# Substitutions in a minibinder against a HIT domain-containing protein

The target is a HIT domain-containing protein from Chloroflexota.

Target sequence: MMHRITGIKAGTDETFLKPPHPDTVYMMSSSWEHQPHSLWNTGVGCEFCRIIANEAPARVVYQDDDVMVIHNRLRWVPVMLLVMPKKHMSQEEMWQDSVMARVADVAVQMGKAHCPGGFRLLSNFGHDGMQSQAHGHLHVLGGAHMGRYV

Starting binder sequence: MLYVLGKKFKTVKEVLEYFMKMVKENDIDPELYKEIQEMYDNEKKMSKKEKIEKLDYFYRRIFWD

Here is the predicted structure of the unmutated complex.
Amino acid sequence: MMHRITGIKAGTDETFLKPPHPDTVYMMSSSWEHQPHSLWNTGVGCEFCRIIANEAPARVVYQDDDVMVIHNRLRWVPVMLLVMPKKHMSQEEMWQDSVMARVADVAVQMGKAHCPGGFRLLSNFGHDGMQSQAHGHLHVLGGAHMGRYV
Amino acid sequence: MLYVLGKKFKTVKEVLEYFMKMVKENDIDPELYKEIQEMYDNEKKMSKKEKIEKLDYFYRRIFWD
């Protein structure tokens, strides 16, 4: 990753300027990008689909015929909500579908209700975006000063 | 070497201990805790590919990114 040397003897560079070790494993949801098409479209193995079907536990904040809002499991900031369409669709499909107008509207209302000081909305796409769930969803983050986004 | 959320781990068991801690501290499914414990006890019988795939599965169950 980092490799900058001036005046250093060969073989004495102890910094992380060299490439990652080839045996390095990063915990990423790269497997979701290569899952069979049936898993992406049917919701098989999708935790959010199980939650929507009342087959897995979650702390539900709001739901209607089209959208569900749940708390995230982690509390890295005081408010971490997930806004999602009830229909199983990918992150890209959600952002291109007419349901996105409703997802966005619900997300803003949740942000205003739960985060009086302001909030951040985001979606993660793919490996570098740290996406871990195939089912489309929009994060609502707040309850504290969020800092820089990178 | 194994990296999870920028943390470095030397062994699969160390990653599983971290996952069990996260599940417990965040009151996530007791059933998931048991699944992780089962792998912790039996990981040496698993191939490298099976270990990586199962660790990825646990990660995705715990961290809703």

All structures and effects on binding are computed predictions, with none tested by experiment.

## Step 1. Y3R

Binder Tyr3, on the first strand, lies against target Tyr26 and Thr24 and pairs its backbone with Val25 and Met27. If the binder receives Y3R, it is predicted to bind about as strongly. Arginine keeps only the Val25 and Tyr26 contacts, suggesting that the others contribute little. The starting sequence remains the working design.

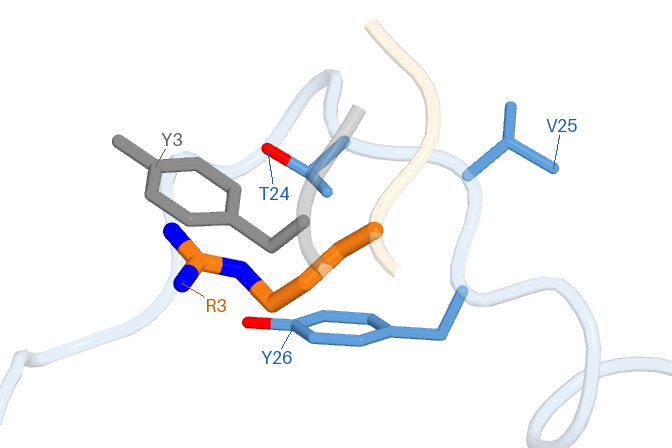
Y3R beside target Thr24, Val25 and Tyr26, with the old side chain gray, the new one orange and target residues blue. Throughout, dashed lines are the polar contacts of just the one model drawn; the text follows the consensus of the predictions, so the two can differ.

## Step 2. D56W

In the binder's third helix, Asp56 touches target Met28 and hydrogen-bonds to Ser31. The D56W mutant is expected to bind much as the working design does. Tryptophan rests on target Met27 and Ser30 instead, perhaps trading a polar bond for packing of similar value. Asp56 stays.

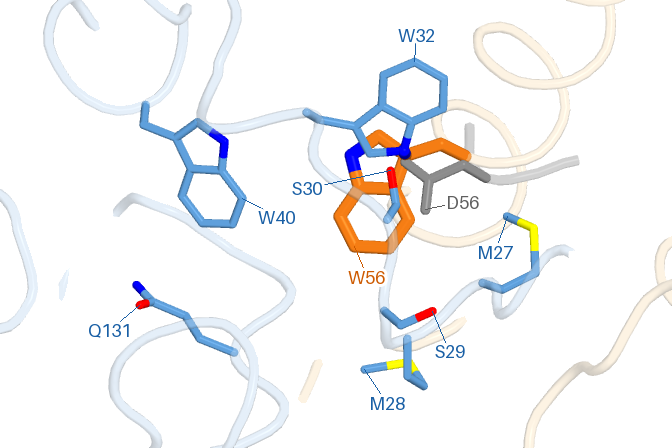
D56W with nearby target residues, including Met27, Met28 and Ser30.

## Step 3. Y57K and R60Q

On the same helix, Tyr57 has no persistent target contact, while Arg60 meets target Ser132 and bonds through its backbone to Gln133. The binder bearing Y57K and R60Q is predicted to outperform the working design, and both substitutions are kept.

Lys57 also lacks a steady partner, and Gln60 preserves the backbone bond. The binder repositions, its Phe63 leaving target Leu74 and Trp76 and gaining a backbone bond to Gln133. The benefit may come from this reseating, though this step cannot assign it to either substitution.

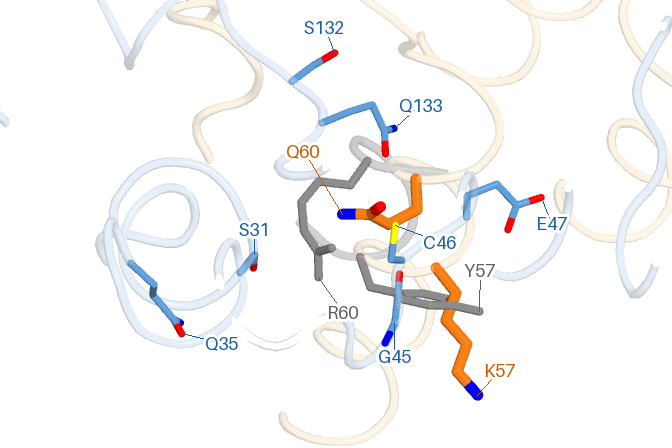
R60Q and Y57K, with target residues including Glu47, Ser132 and Gln133.

## Step 4. L5P and D27E

In the binder's loops, Leu5 now lies against target Met130, and Asp27 grazes target Arg75. With L5P and D27E, the binder is predicted to bind less strongly, so neither is kept. Pro5 still meets Met130, but Glu27 finds no lasting contact. The pose changes, returning binder Phe63 to target Leu74 and Trp76 while removing the backbone bond from binder Asn26 to Arg75. That loss or proline's rigidity could be responsible.

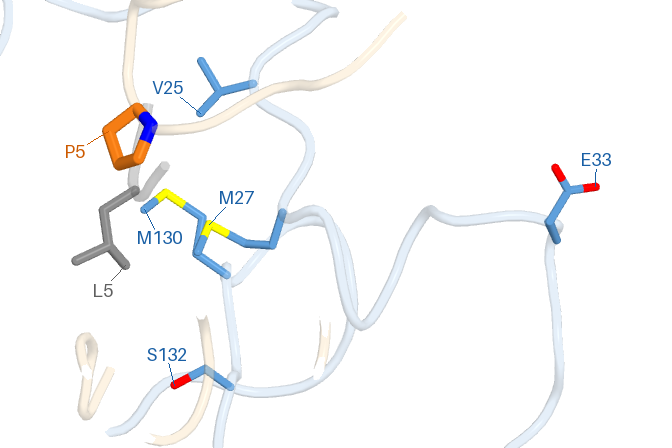
L5P among target residues including Val25, Met27 and Met130.

## Step 5. L5N

Binder Leu5, the partner of target Met130, now changes alone. The L5N mutant is expected to bind more avidly than the working design, and replaces it. Asn5 keeps the Met130 contact, while binder Asp65 loses a backbone bond to target His137. A small polar residue may suit this loop, but the contacts do not explain the gain.

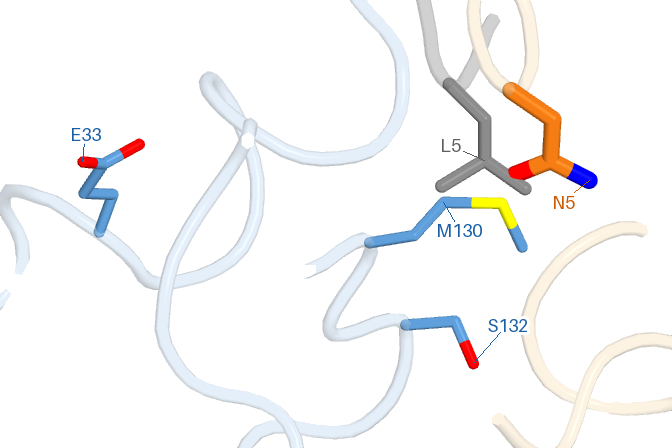
L5N with target Glu33, Met130 and Ser132.

## Step 6. Y3F

Y3F removes the hydroxyl from binder Tyr3, which still runs along target residues Thr24 to Met27. The binder bearing it is predicted to perform like the working design, which is left unchanged. Phe3 holds only Thr24 and the backbone bond with Met27, and binder Tyr59 loses its own contact with Met27. As with arginine, shedding some strand contacts appears to cost little.

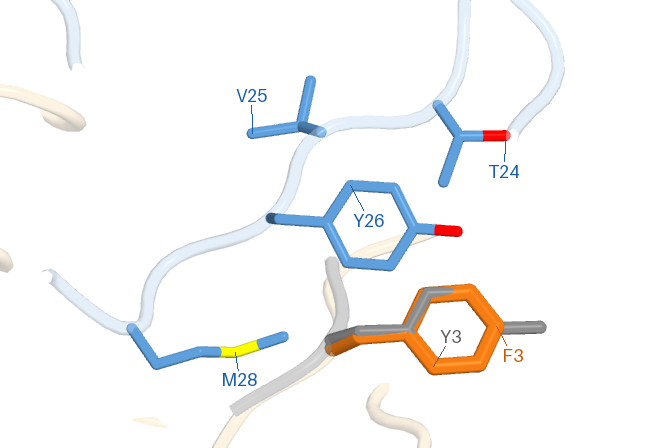
Y3F beside target Thr24, Val25, Tyr26 and Met28.

## Step 7. W64V and D65H

Near the binder's C-terminus, Trp64 nestles among target Phe48, Ile51, Ile70, Asn72, Arg73, Leu82 and Gln133, with a backbone bond to Asn72. Binder Asp65 touches target Met130 and makes backbone bonds to Asn124, Ser132 and His139. If the binder receives W64V and D65H, it is predicted to bind far less strongly, and the pair is discarded.

No reliable placement emerges, so new contacts cannot be described. Valine is probably too small for the largely hydrophobic pocket that holds the indole, although the histidine may share responsibility.

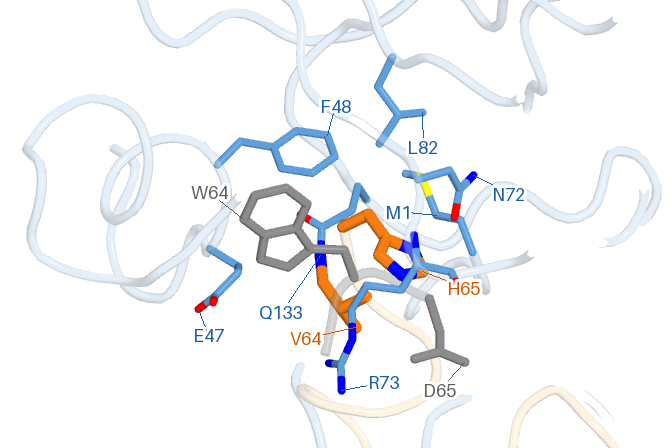
W64V and D65H, with target residues including Phe48, Asn72, Arg73 and Leu82.

## Step 8. N26Y and Y59M

Asn26, in the binder's first helix, touches target Leu74 and hydrogen-bonds to Arg75 through both side chain and backbone. Binder Tyr59 rests on target Met27 and Ser132. The N26Y and Y59M mutant is expected to bind less avidly and is set aside. Tyr26 keeps Leu74 but loses the bonds, and Met59 turns to target Met28 and Ser29. Losing the amide is a plausible cause, though the two effects cannot be separated.

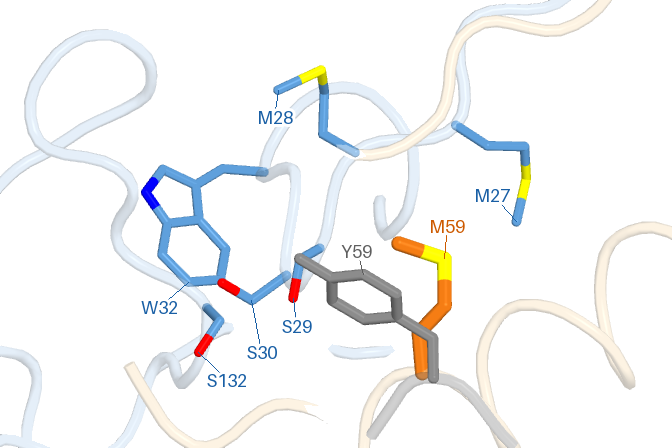
Y59M with target residues including Met27, Met28, Ser29 and Ser132.

## Step 9. M22F

Met22, also in the binder's first helix, only brushes target Leu74. The binder bearing M22F is predicted to underperform the working design by a wide margin, so methionine stays. Phe22 meets target Arg73 in a displaced pose. Binder Asp29 and Trp64 gain contacts with target Pro57 and Glu47, respectively, but binder Asn5 leaves Met130, and Asn26 loses Leu74 and its backbone bond to Arg75. The rigid ring may not fit where a flexible chain does.

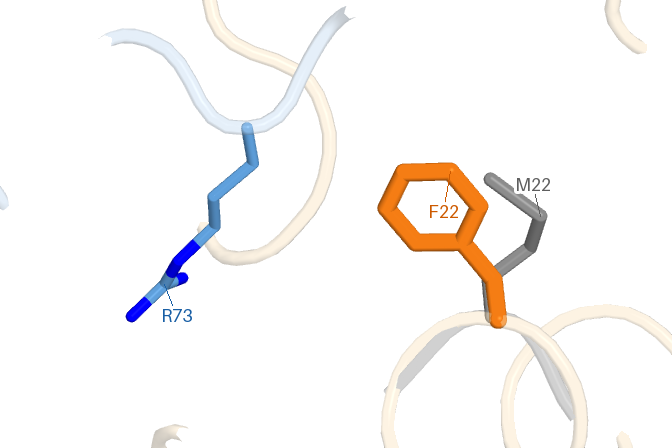
M22F near target Arg73, with the old binder superimposed on the new pose.

## Step 10. Q60R

Binder Gln60 bonds through its backbone to target Gln133. If Q60R restores the original arginine, the binder is predicted to bind less strongly, so glutamine is retained. The backbone bond survives and binder Trp64 gains target Glu47, leaving the decline unexplained by contacts. Because Lys57 is unchanged, however, this reversal indicates that glutamine is preferred in its own right.

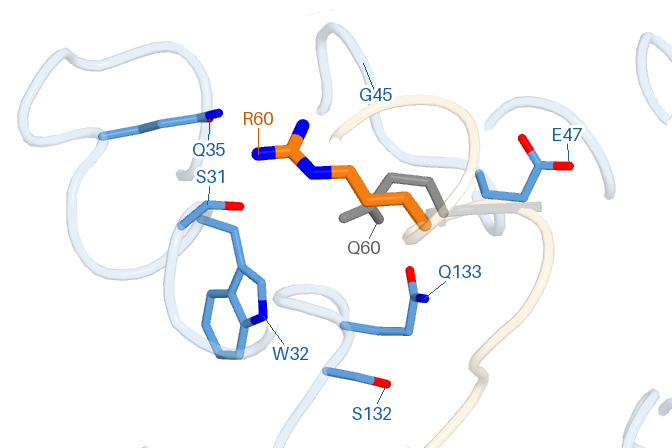
Q60R with target residues including Glu47, Ser132 and Gln133.

## Step 11. D56Y

Binder Asp56 now makes only glancing contact with target Met27. The D56Y mutant is expected to bind about as well as the working design and is not adopted. Tyrosine merely skims target Met27, Trp40 and Gly45. Together with D56W, this suggests that aromatic bulk offers little here.

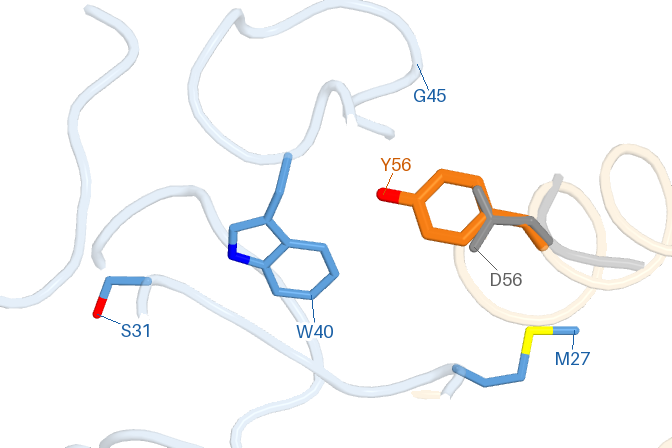
D56Y near target Met27, Ser31, Trp40 and Gly45.

## Step 12. I28M

Ile28, in the loop after the binder's first helix, leans on target Arg73. The binder bearing I28M is predicted to outperform the working design and is carried forward. Met28 keeps that contact, and binder Asp65 recovers its backbone bond to target His137, although binder Arg61 approaches the similarly charged Arg73. An unbranched chain may settle more easily along the arginine's aliphatic stem.

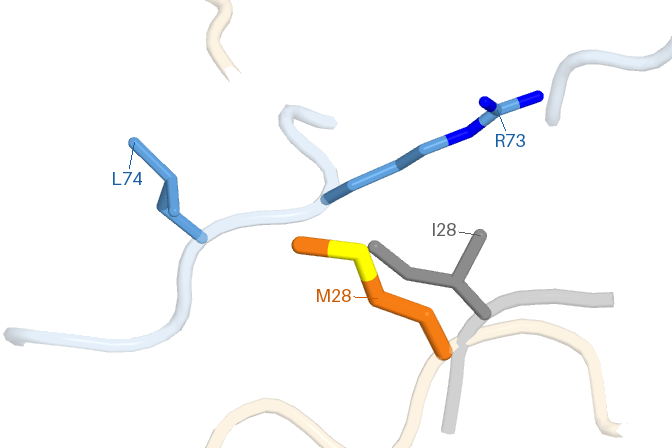
I28M beside target Arg73 and Leu74.

## Step 13. Y3H and D65I

Binder Tyr3 pairs with target Val25 and Met27 and touches Tyr26. Binder Asp65 contacts target Met130 and Ser132, with a side-chain bond to Ser132 and backbone bonds to Asn124, Ser132 and His137. With Y3H and D65I, the binder is predicted to bind more strongly, and both enter the working design.

His3 has no stable contact. Ile65 reaches target Leu74 and Trp76 as well as Met130 and Ser132, and its backbone still bonds to Ser132 and His137. Binder Gln60 adds a side-chain bond to target Gln133. The broader hydrophobic packing is the likelier source of the gain, though neither substitution is tested alone.

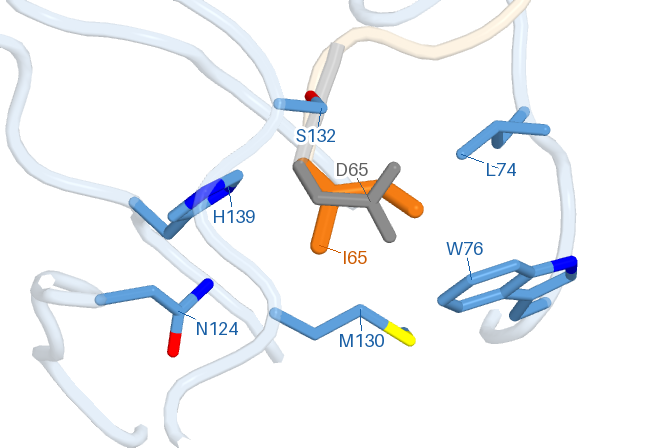
D65I among target residues including Leu74, Trp76, Met130 and Ser132.

## Step 14. N26E

Binder Asn26 touches target Leu74 and hydrogen-bonds to the backbone of Arg75. The N26E mutant is expected to bind far less avidly and is rejected. Glu26 forms a salt bridge with Arg75, but the earlier contacts vanish, as does binder Asp27's bridge to that arginine. Target Gln133 also loses the Gln60 side-chain bond and Trp64 packing. Glutamate seems to displace an existing charge pair while lacking the amide's ability to donate a hydrogen bond.

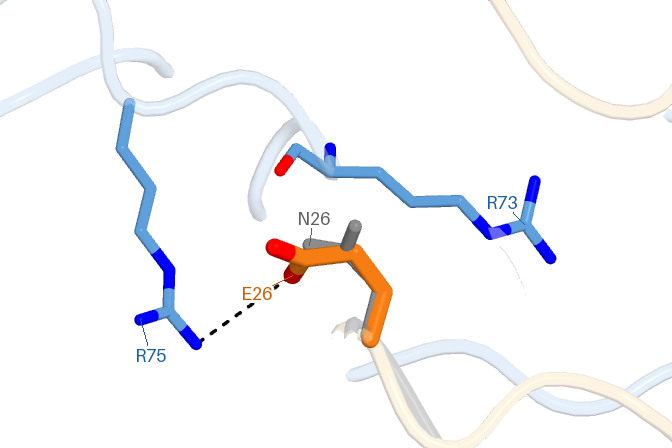
N26E near target Arg73 and Arg75, with the old binder superimposed on the new pose.

## Step 15. R61Q

Arg61, in the binder's third helix, makes a backbone bond to target Arg73, with their positive charges close together. The binder bearing R61Q is predicted to perform like the working design, so Arg61 stays. Glutamine keeps the bond and removes the like-charge pairing, but binder Gln60 loses its side-chain bond to target Gln133. These effects may cancel, or both may be small.

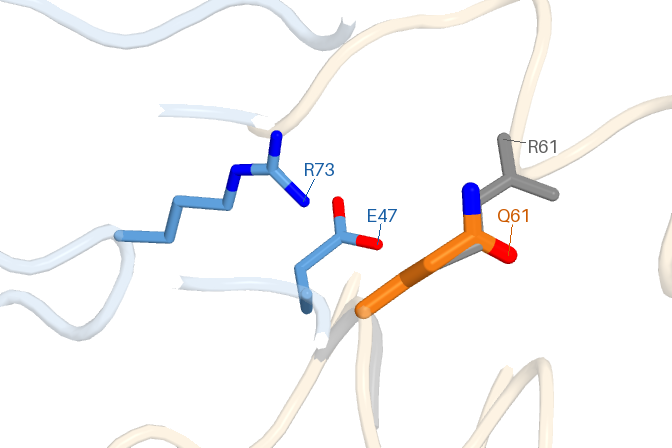
R61Q with target Glu47 and Arg73.

## Step 16. D56T and I65H

Binder Asp56 now has no regular partner, while Ile65 sits against target Leu74, Trp76, Met130 and Ser132. If the binder receives D56T and I65H, it is predicted to bind far less strongly, and neither is kept.

Thr56 touches target Ser31, and His65 bonds to the Met130 backbone but loses Leu74. As the binder shifts, it gains contacts with target Thr24, Pro57 and Arg73, while its Asn26 and Asp27 release the Leu74 and Arg75 segment. Since position 56 tolerates other substitutions, the polar histidine is the more probable cause.

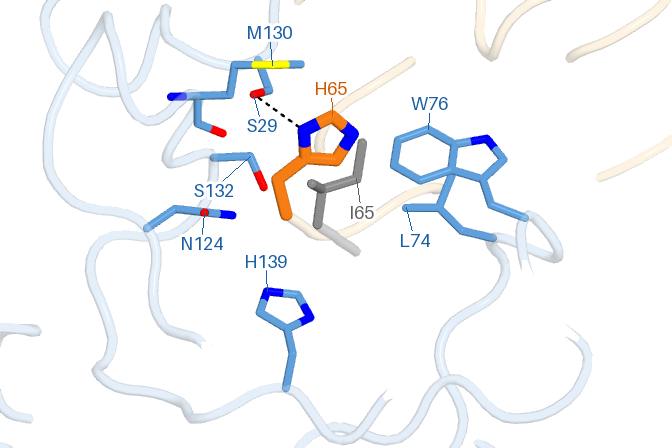
I65H among target residues including Leu74, Trp76, Met130 and Ser132.

## Step 17. N5Y and I65V

Binder Asn5 and Ile65 both touch target Met130, with Ile65 also meeting Leu74, Trp76 and Ser132. The N5Y and I65V mutant is expected to bind far less avidly and is dropped. Tyr5 stays on Met130. Val65 keeps the backbone bonds but no longer packs against Leu74 or Ser132, and in the altered pose binder Trp64 loses target Gln133. Valine's shorter reach, tyrosine's bulk or both may unseat the binder.

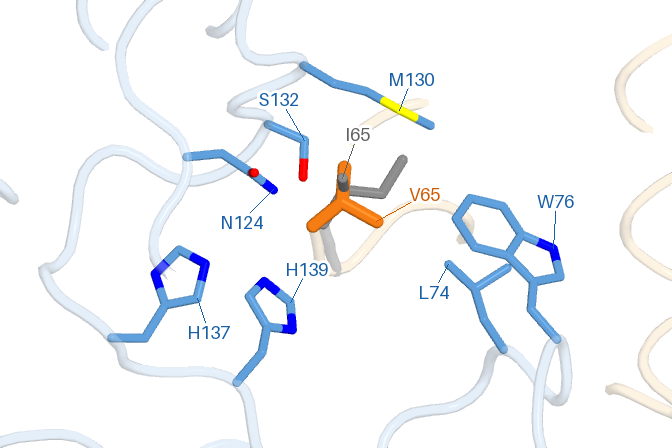
I65V among target residues including Leu74, Trp76, Met130 and His137.

## The resulting design and the target's preferences

The best design comes from step 13 and carries Y3H, L5N, I28M, Y57K, R60Q and D65I. It is predicted to bind far better than the starting design, through a confidently modeled interface.

Final binder sequence: MLHVNGKKFKTVKEVLEYFMKMVKENDMDPELYKEIQEMYDNEKKMSKKEKIEKLDKFYQRIFWI

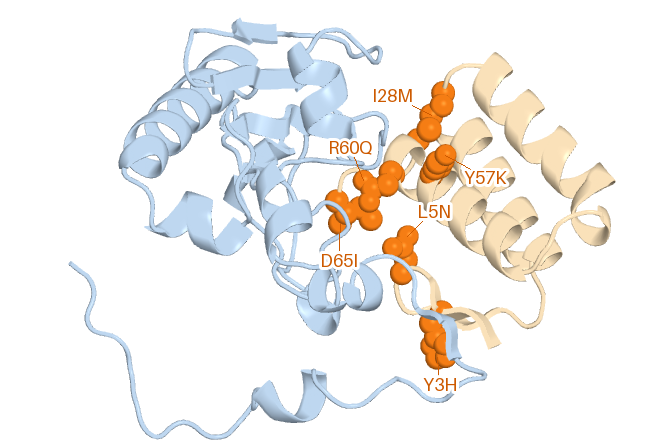
The final complex, with the target pale blue, the binder pale orange and the side chains that differ from the start as orange spheres.

The predictions favor a binder anchored by its C-terminus. Trp64 supplies a large aromatic group to the pocket lined by target Phe48, Ile51, Ile70 and Leu82, and Ile65 supplies a hydrophobic chain spanning target Leu74, Trp76 and Met130. Backbone bonds to target Asn72, Arg73, Ser132, Gln133 and His137 secure this end of the binder. Valine at 64, or valine or histidine in place of Ile65, accompanies large predicted losses, always alongside another substitution.

A second patch grips the target loop from Arg73 to Arg75. Here the models favor the short amide of binder Asn26, the salt-bridging Asp27 and flexible methionines at 22 and 28, and they strongly disfavor Phe22 and Glu26. Elsewhere in the binder, they prefer asparagine to leucine at 5 and glutamine to arginine at 60, while positions 3, 56 and 61 tolerate the single substitutions tried. Overall, the predictions favor side chains that keep both patches seated over those that add a contact at the expense of either.